Interviewer: Which surface of the target does the binder cover?

Designer: A mostly helical patch on 5-carboxymethyl-2-hydroxymuconate isomerase from Noviherbaspirillum, where two helices and a short loop present a mix of hydrophobic, polar and charged side chains. All structures and binding outcomes here come from computation, and none is measured.

Interviewer: The target sequence is MPHIWVEHSSNLEGKLDLPLLLTGVHCAAVNTGMFAEGAIRTRLQSVDQYRIGDGHPDNAFVHVVIRIAAGRNLQTKTQIGEAMFAELCRLLERQYASMPLGLSLEVQELDAALNFKQNNLQSHIDRRNADAGRRAGQAA

The binder, a nanobody, starts as QVQLVESGGGLVRTGGSLRLSCAASGSISSLNVYKWYRQAPGLQREWIATILSSGATVYASSVEGRFTGSRENEETVYLYLNNLEPEDTAVYYCEVFDIRTLKKYWGQGTQVTVSS

In silico complex, binder last:
């Protein structure tokens, strides 16, 4: 953990770079320094059936859920949420200035007794980074 | 192609302060992340601060409260070093990660030497 869900109205598919949104949200979580990189899994979902406010077809949304393990105090959780939400707003600032758009983020917690995992992603990441460092040093 | 140049290093006495600058030249995306690292002789490179695209900053515990990172714009960030001690002697590097191209760039480093 964490798990990150980026959900958006499908009318955004022609208006922004969705791979960039996904990458930007993922990078925000990595760069908080609060999580091991290999623990972070981010997905993006387009929603085809939605109603926003008065139903005008130009109305759009992006909502982010980050689910983290329980145990951090409120100040730490707020810092995570604020840093990630600031990045979301930065990623979408052009769209927000030019169209009706709702941006939101929430931090959810999962009880440690209900958190089941087997994850070797970080060990593979560490191995790849060590290999890259050796190649760069040998090129000298 | 992006080039990073750190500046502002030098010799300072214990308890002194310095401001380091990191300037990117070339084509860098407006969506980017700067990191500050340092490396003392014989030691591994240590991450010390991150400056996110929004300007939000995160610090390593070893420097929190003494060092402050800030973003001027997409091409320039600073690291303010306060209450310097001899243990802060190192070459200070900046790295920028371009979120659009997924490329990382490093500067050449700037030497900080803290004398007692």
């Amino acid at each position: 953990m964490p798990h990150i869900w980026v959900e958006h109205s499908s009318n955004l598919e022609g208006k922004l770079d969705l791979p960039l949104l996904l990458t930007g949200v993922h990078c925000a979580a990595v760069n908080t320094g609060m999580f091991a990189e290999g623990a972070i899994r981010t997905r993006l979902q387009s929603v085809d059936q939605y109603r926003i406010g008065d139903g005008h077809p130009d109305n759009a949304f992006v909502h982010v859920v980050i689910r983290i393990a329980a145990g951090r105090n409120l100040q730490t959780k707020t810092q995570i949420g604020e840093a990630m939400f600031a990045e979301l707003c930065r990623l979408l600032e052009r769209q927000y200035a030019s169209m009706p758009l709702g941006l939101s983020l929430e931090v959810q917690e999962l009880d440690a007794a209900l958190n089941f995992k087997q994850n070797n992603l970080q060990s593979h990441i560490d191995r790849r980074n060590a290999d890259a460092g050796r190649r760069a040093g040998q090129a000298a | 192609q992006v080039q990073l140049v750190e500046s502002g290093g030098g010799l300072v006495r214990t308890g002194g302060s310095l401001r380091l600058s990191c300037a990117a030249s070339g084509s860098i995306s407006s969506l980017n992340v700067y990191k500050w690292y340092r490396q003392a002789p014989g030691l591994q490179r240590e991450w010390i601060a991150t400056i996110l695209s929004s300007g939000a900053t995160v610090y390593a515990s070893s420097v929190e409260g003494r060092f402050t990172g800030s973003r001027e714009n997409e091409e320039t960030v600073y690291l303010y070093l306060n209450n310097l001690e001899p243990e802060d002697t190192a070459v200070y590097y900046c790295e920028v990660f371009d979120i659009r191209t997924l490329k990382k760039y490093w500067g050449q480093g700037t030497q900080v030497t803290v004398s007692s």

With residues numbered sequentially along each chain, not by an antibody scheme, how do the two meet?

Designer: The binder's CDR1 reaches target L20, N31, R90 and L91. CDR2 lies over target N31, T32, A86 and E87, and CDR3 touches target L20 and C27. Each variant makes a substitution in the best design so far and is compared with it.

Interviewer: What does S53N, in the binder's CDR2, do?

Designer: Predicted affinity decreases sharply. The backbone of S53 hydrogen-bonds to target E87, but with asparagine there is no reliable binding pose to inspect. The larger amide may fit poorly so close to the glutamate. The starting design stays.

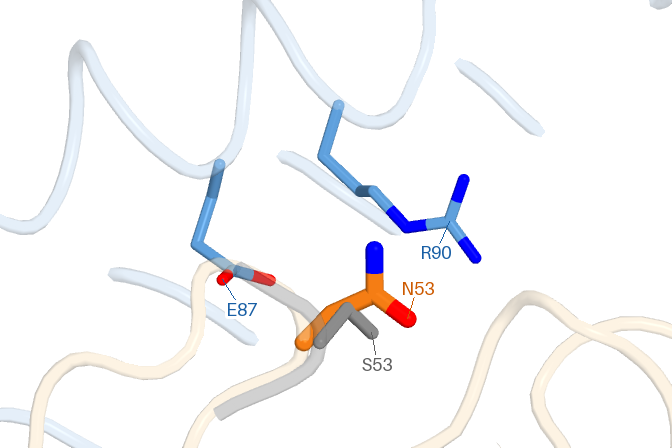
S53N laid onto the earlier design's pose near target E87 and R90, with the old side chain gray, the new one orange and target residues blue. In every panel, a dashed line is a polar contact in that particular model; the text goes by what most predictions agree on, which may be fewer bonds.

Interviewer: And F97M, in CDR3?

Designer: The modelled interface improves, and M97 is carried forward. Both side chains rest against target C27, and binder A56 now also meets target A83. Methionine is still hydrophobic but more flexible than a ring, so it may let the binder settle more comfortably on the helix.

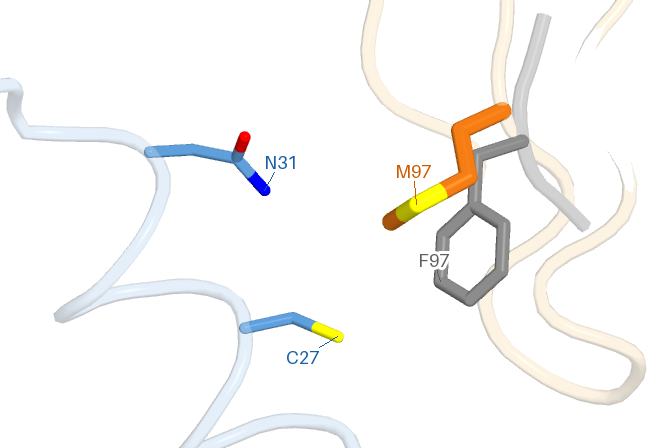
F97M with target C27 and N31.

Interviewer: How does V58I fare in CDR2?

Designer: Predicted affinity increases, so I58 joins M97. Isoleucine touches target T32 as valine does, and its extra carbon plausibly fills the space there better. The contact between binder A56 and target A83 disappears, so the contacts alone don't account for the gain.

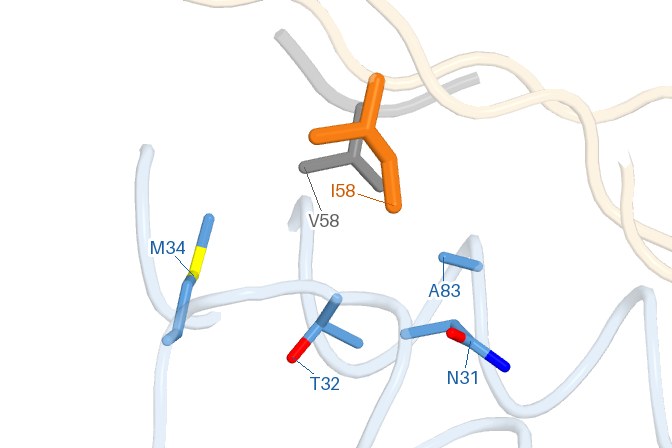
V58I with target N31, T32, M34 and A83.

Interviewer: What about L52A, in the same loop?

Designer: The modelled interface deteriorates badly, and leucine stays. Alanine still touches target E87, as leucine does, so no lost partner explains it. My inference is that removing three carbons leaves a poorly filled space between the helices.

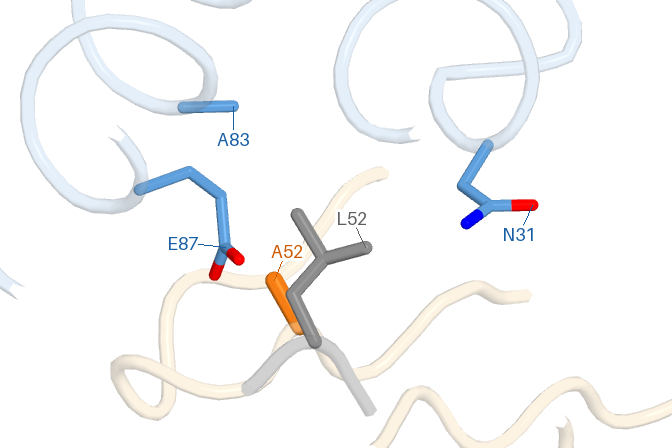
L52A with target N31, A83 and E87.

Interviewer: Two positions along, what happens with S54L?

Designer: It brings a large decrease in predicted affinity and is dropped. S54 lies against target A86 and E87, hydrogen-bonding to E87 through both backbone and side chain. The leucine variant has no dependable pose. Losing the hydroxyl and adding bulk could each be responsible.

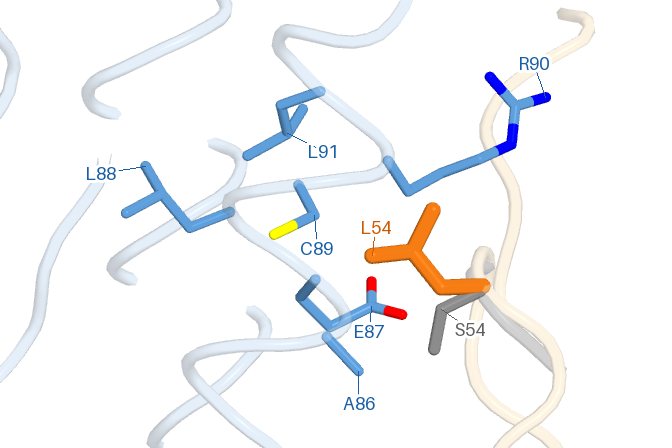
S54L laid onto the earlier design's pose, with target A86, E87, L88, C89, R90 and L91.

Interviewer: And a polar side chain there, with S54H?

Designer: Again the modelled interface deteriorates severely, and serine remains. Where this variant would sit is uncertain. Histidine can form hydrogen bonds, but its ring probably cannot reproduce serine's short-range pair with target E87.

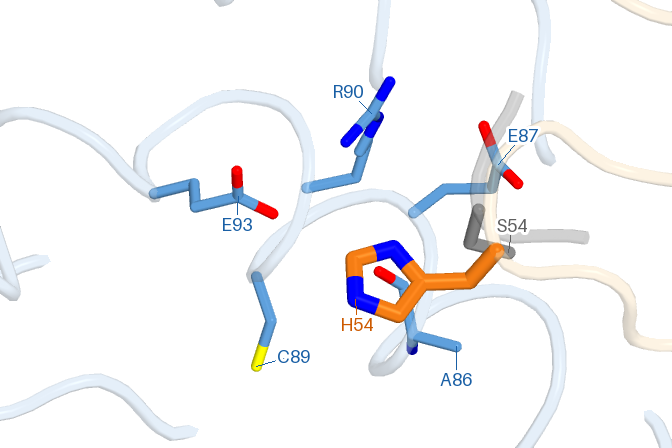
S54H with target A86, E87, C89, R90 and E93.

Interviewer: What comes of I58S?

Designer: Predicted affinity decreases steeply, so I58 is kept. Isoleucine rests on target T32, whereas the serine variant finds no convincing placement. Taken with valine, this suggests the site favors hydrophobic bulk that a small hydroxyl cannot supply.

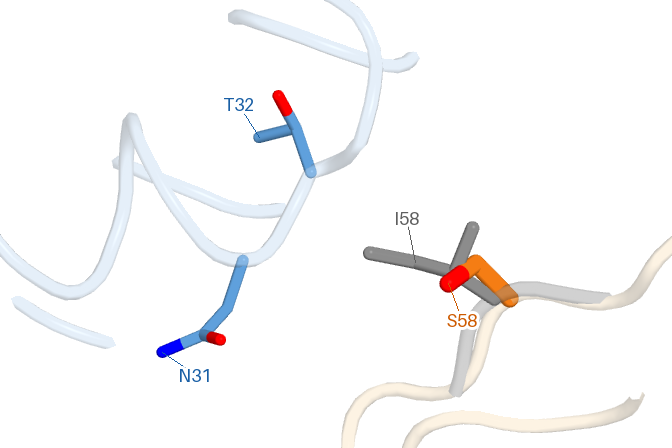
I58S laid onto the earlier design's pose, with target N31 and T32.

Interviewer: Over in CDR1, what does L31A do?

Designer: The modelled interface deteriorates greatly, and L31 stays. Leucine nestles against target L20, R90 and L91, while alanine makes no consistent contact. Binder L52 and A56 both pick up target A83, but that apparently cannot replace a hydrophobic anchor among two leucines and an arginine's long side chain.

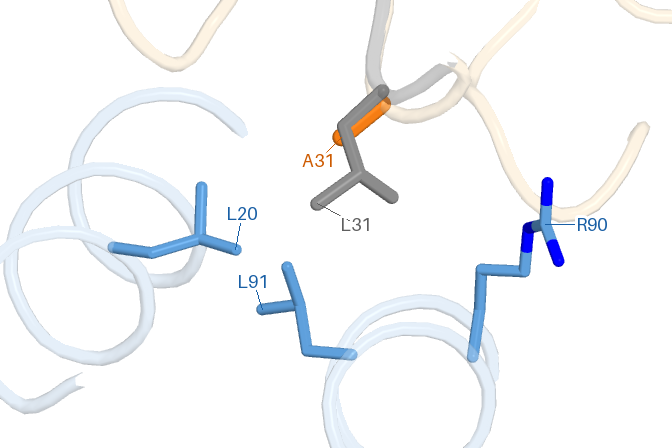
L31A with target L20, R90 and L91.

Interviewer: Back in CDR2, how does S53G compare?

Designer: Predicted affinity decreases, though less drastically than with asparagine, and serine is retained. Glycine keeps the backbone hydrogen bond to target E87. Elsewhere, binder L31 loses its contact with target R90, and binder S54 no longer packs against E87. A more flexible loop may hold the neighboring residues less precisely.

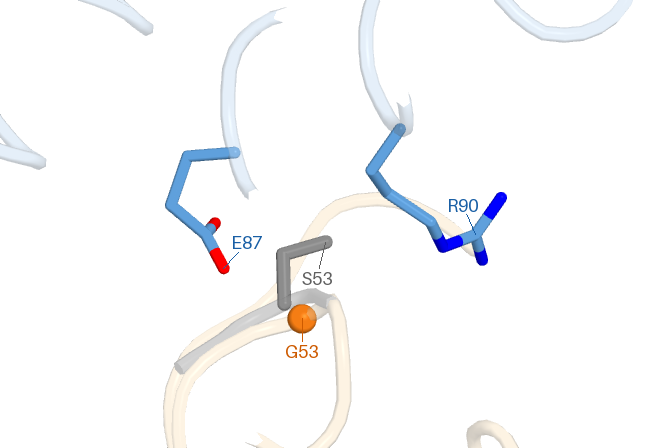
S53G with target E87 and R90.

Interviewer: What is the result of L52F?

Designer: The modelled interface improves, and the best design so far now carries F97M + V58I + L52F. Leucine touches only target E87 at this stage, but phenylalanine reaches target A28, N31, T32, A83 and E87, bridging both helices. The ring appears to fill the space that alanine leaves open.

Binder T50 also gains a hydrogen bond to the backbone of target N31, binder E64 gains one to target Q79, and binder A56 meets target A83 again. Binder S54 gives up its packing against E87 but keeps its hydrogen bonds.

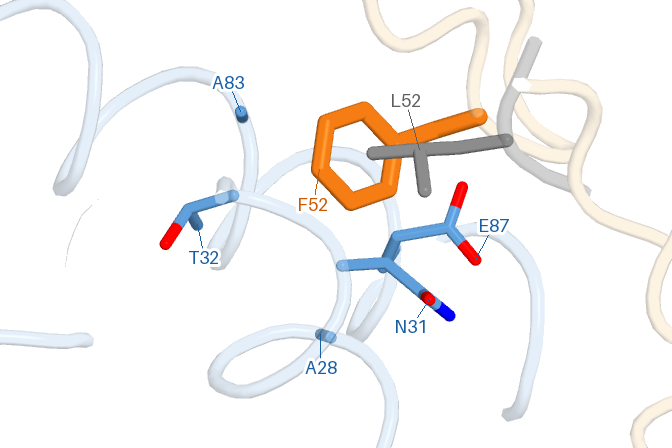
L52F with target A28, N31, T32, A83 and E87.

Interviewer: On that background, what about S54N?

Designer: There is a marked decrease in predicted affinity, so S54 stays. Asparagine still touches target A86, but both hydrogen bonds to target E87 vanish, as does the contact between binder A56 and target A83. Even a modestly larger polar group seems to disturb the loop's fit.

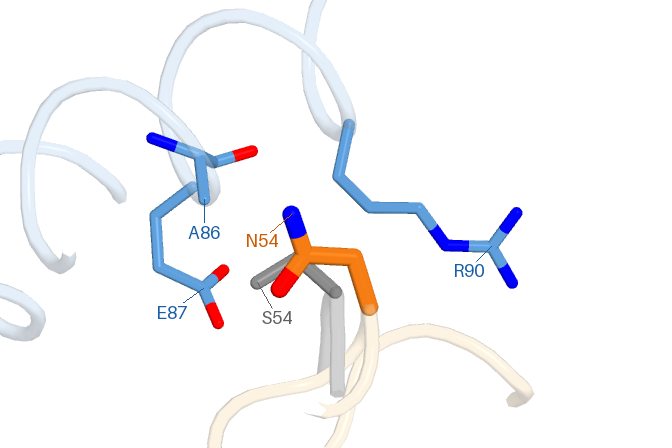
S54N with target A86, E87 and R90.

Interviewer: How does I99F, in CDR3, turn out?

Designer: The modelled interface deteriorates substantially, and isoleucine is kept. I99 only grazes target L20, T23, G24 and E87, while phenylalanine presses against target G24 and C27. The new contacts don't explain the loss. Possibly a rigid ring so close to the helix compromises the fit elsewhere.

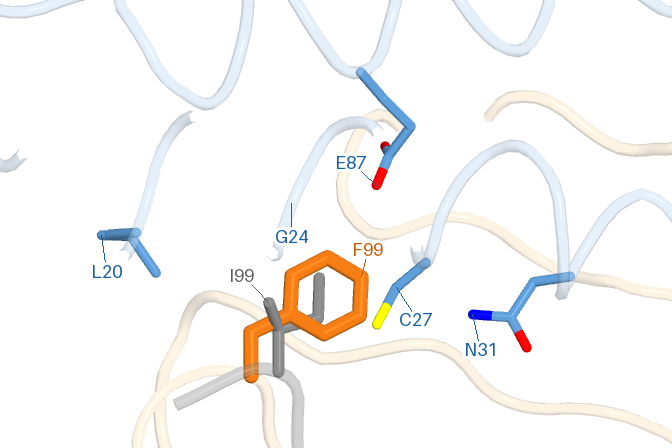
I99F with target L20, G24, C27, N31 and E87.

Interviewer: What does a positive charge do in CDR2, with S53R?

Designer: Predicted affinity decreases heavily, and the substitution is left behind. In the best design so far, S53 bonds to target E87 through its hydroxyl as well as its backbone. Arginine keeps only the backbone bond and lies against target R90, bringing like charges together.

Binder S30 and L31 both lose their hold on R90, and binder R100 loses target L20. Repulsion and crowding probably add to the cost of removing serine.

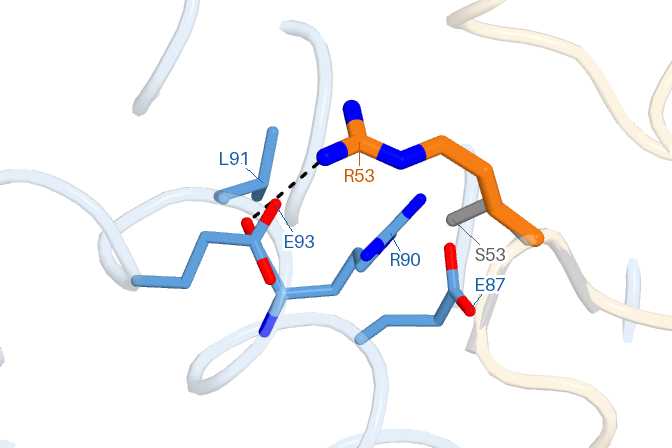
S53R with target E87, R90, L91 and E93.

Interviewer: And a negative charge in CDR1, with S30E?

Designer: Predicted affinity is essentially unchanged, so S30 remains. Both residues hydrogen-bond to target R90 through their backbone, and the glutamate forms no salt bridge. A main-chain contact can tolerate a different side chain, which likely explains the indifference.

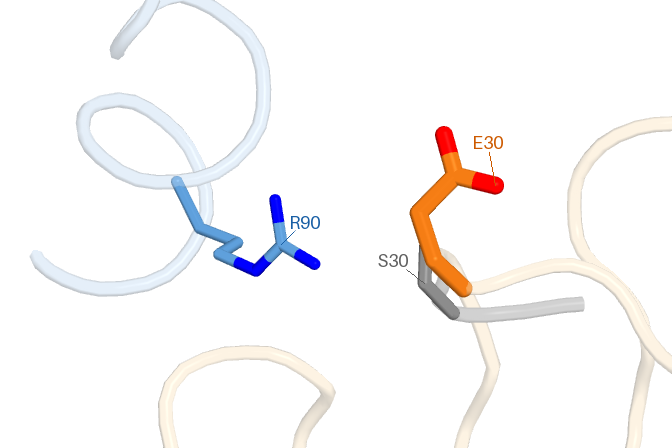
S30E with target R90.

Interviewer: What happens with F52E?

Designer: The modelled interface deteriorates drastically, and F52 stays. The ring spans target A28, N31, T32, A83 and E87, whereas the glutamate variant yields no trustworthy pose. It would presumably sacrifice that packing and partly bury a negative charge beside E87.

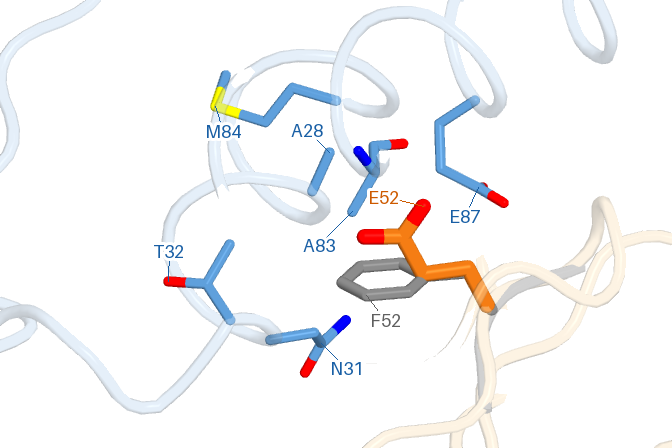
F52E laid onto the earlier design's pose, with target A28, N31, T32, A83, M84 and E87.

Interviewer: How does S54H behave now that F52 is present?

Designer: Predicted affinity again decreases by a wide margin, and serine is kept. This time there is a pose to examine. Histidine touches target A86 but makes neither hydrogen bond to target E87, and binder A56 loses target A83. The pattern matches asparagine's, supporting the idea that serine's size and geometry matter here.

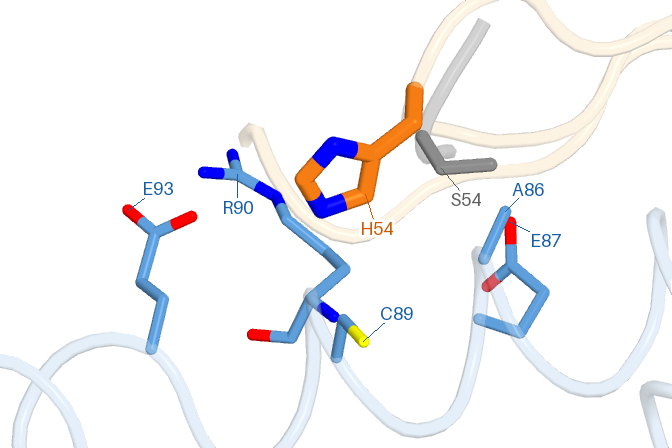
S54H with target A86, E87, C89, R90 and E93.

Interviewer: And V33L, in CDR1?

Designer: The modelled interface holds about level, so valine remains. Either side chain rests against target N31. Leucine's extra carbon finds no new partner and appears to cost nothing.

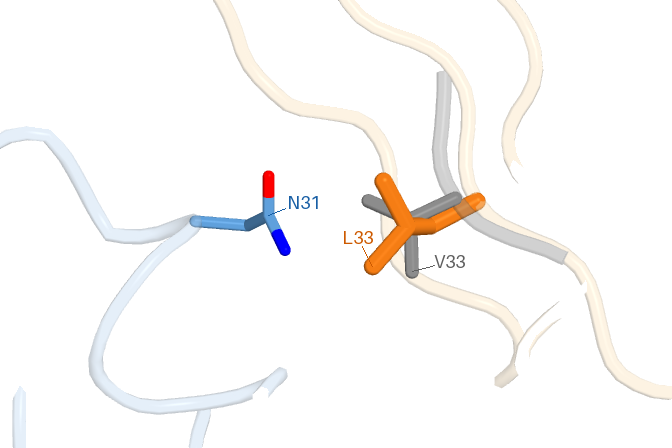
V33L with target N31.

Interviewer: Which design comes out best overall?

Designer: The one carrying L52F + V58I + F97M. Its modelled interface improves greatly over the start and is predicted with confidence. Its sequence is QVQLVESGGGLVRTGGSLRLSCAASGSISSLNVYKWYRQAPGLQREWIATIFSSGATIYASSVEGRFTGSRENEETVYLYLNNLEPEDTAVYYCEVMDIRTLKKYWGQGTQVTVSS

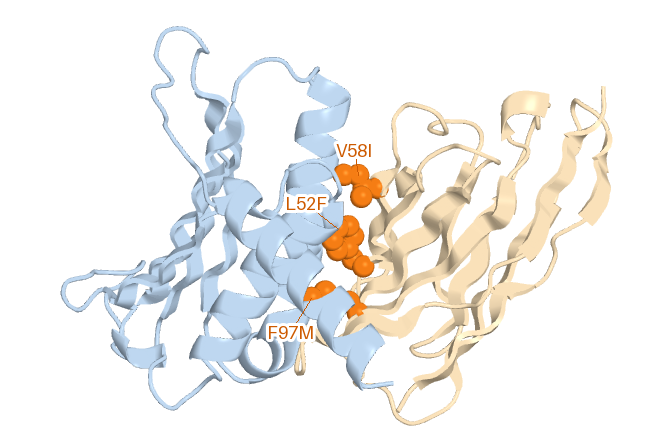
The whole final complex, with the target pale blue, the binder pale orange and the side chains that differ from the start as orange spheres.

Interviewer: So what does this target want from a binder?

Designer: The predictions favor well-fitted hydrophobic side chains around a precise polar contact. Binder position 52 does best with an aromatic ring bridging the helices. Position 58 prefers isoleucine, which in the final model reaches target T32, M34, Q79 and I80. Flexible methionine suits position 97 against target C27, and leucine suits position 31 beside target L20 and R90.

The polar contact comes from binder S53 and S54, each bonding to target E87 through backbone and hydroxyl. Every replacement tried at either serine decreases predicted affinity. Binder K35 and T50 hydrogen-bond to target N31, and binder E64 to target Q75 and Q79, though no variant tests them. Binder positions 30 and 33 each tolerate the one alternative tried.

The predictions argue against shrinking the hydrophobic residues at binder positions 31, 52 and 58, enlarging either of those serines, or putting phenylalanine at 99. They also disfavor a negative charge at 52, beside target E87, and a positive one at 53, beside target R90.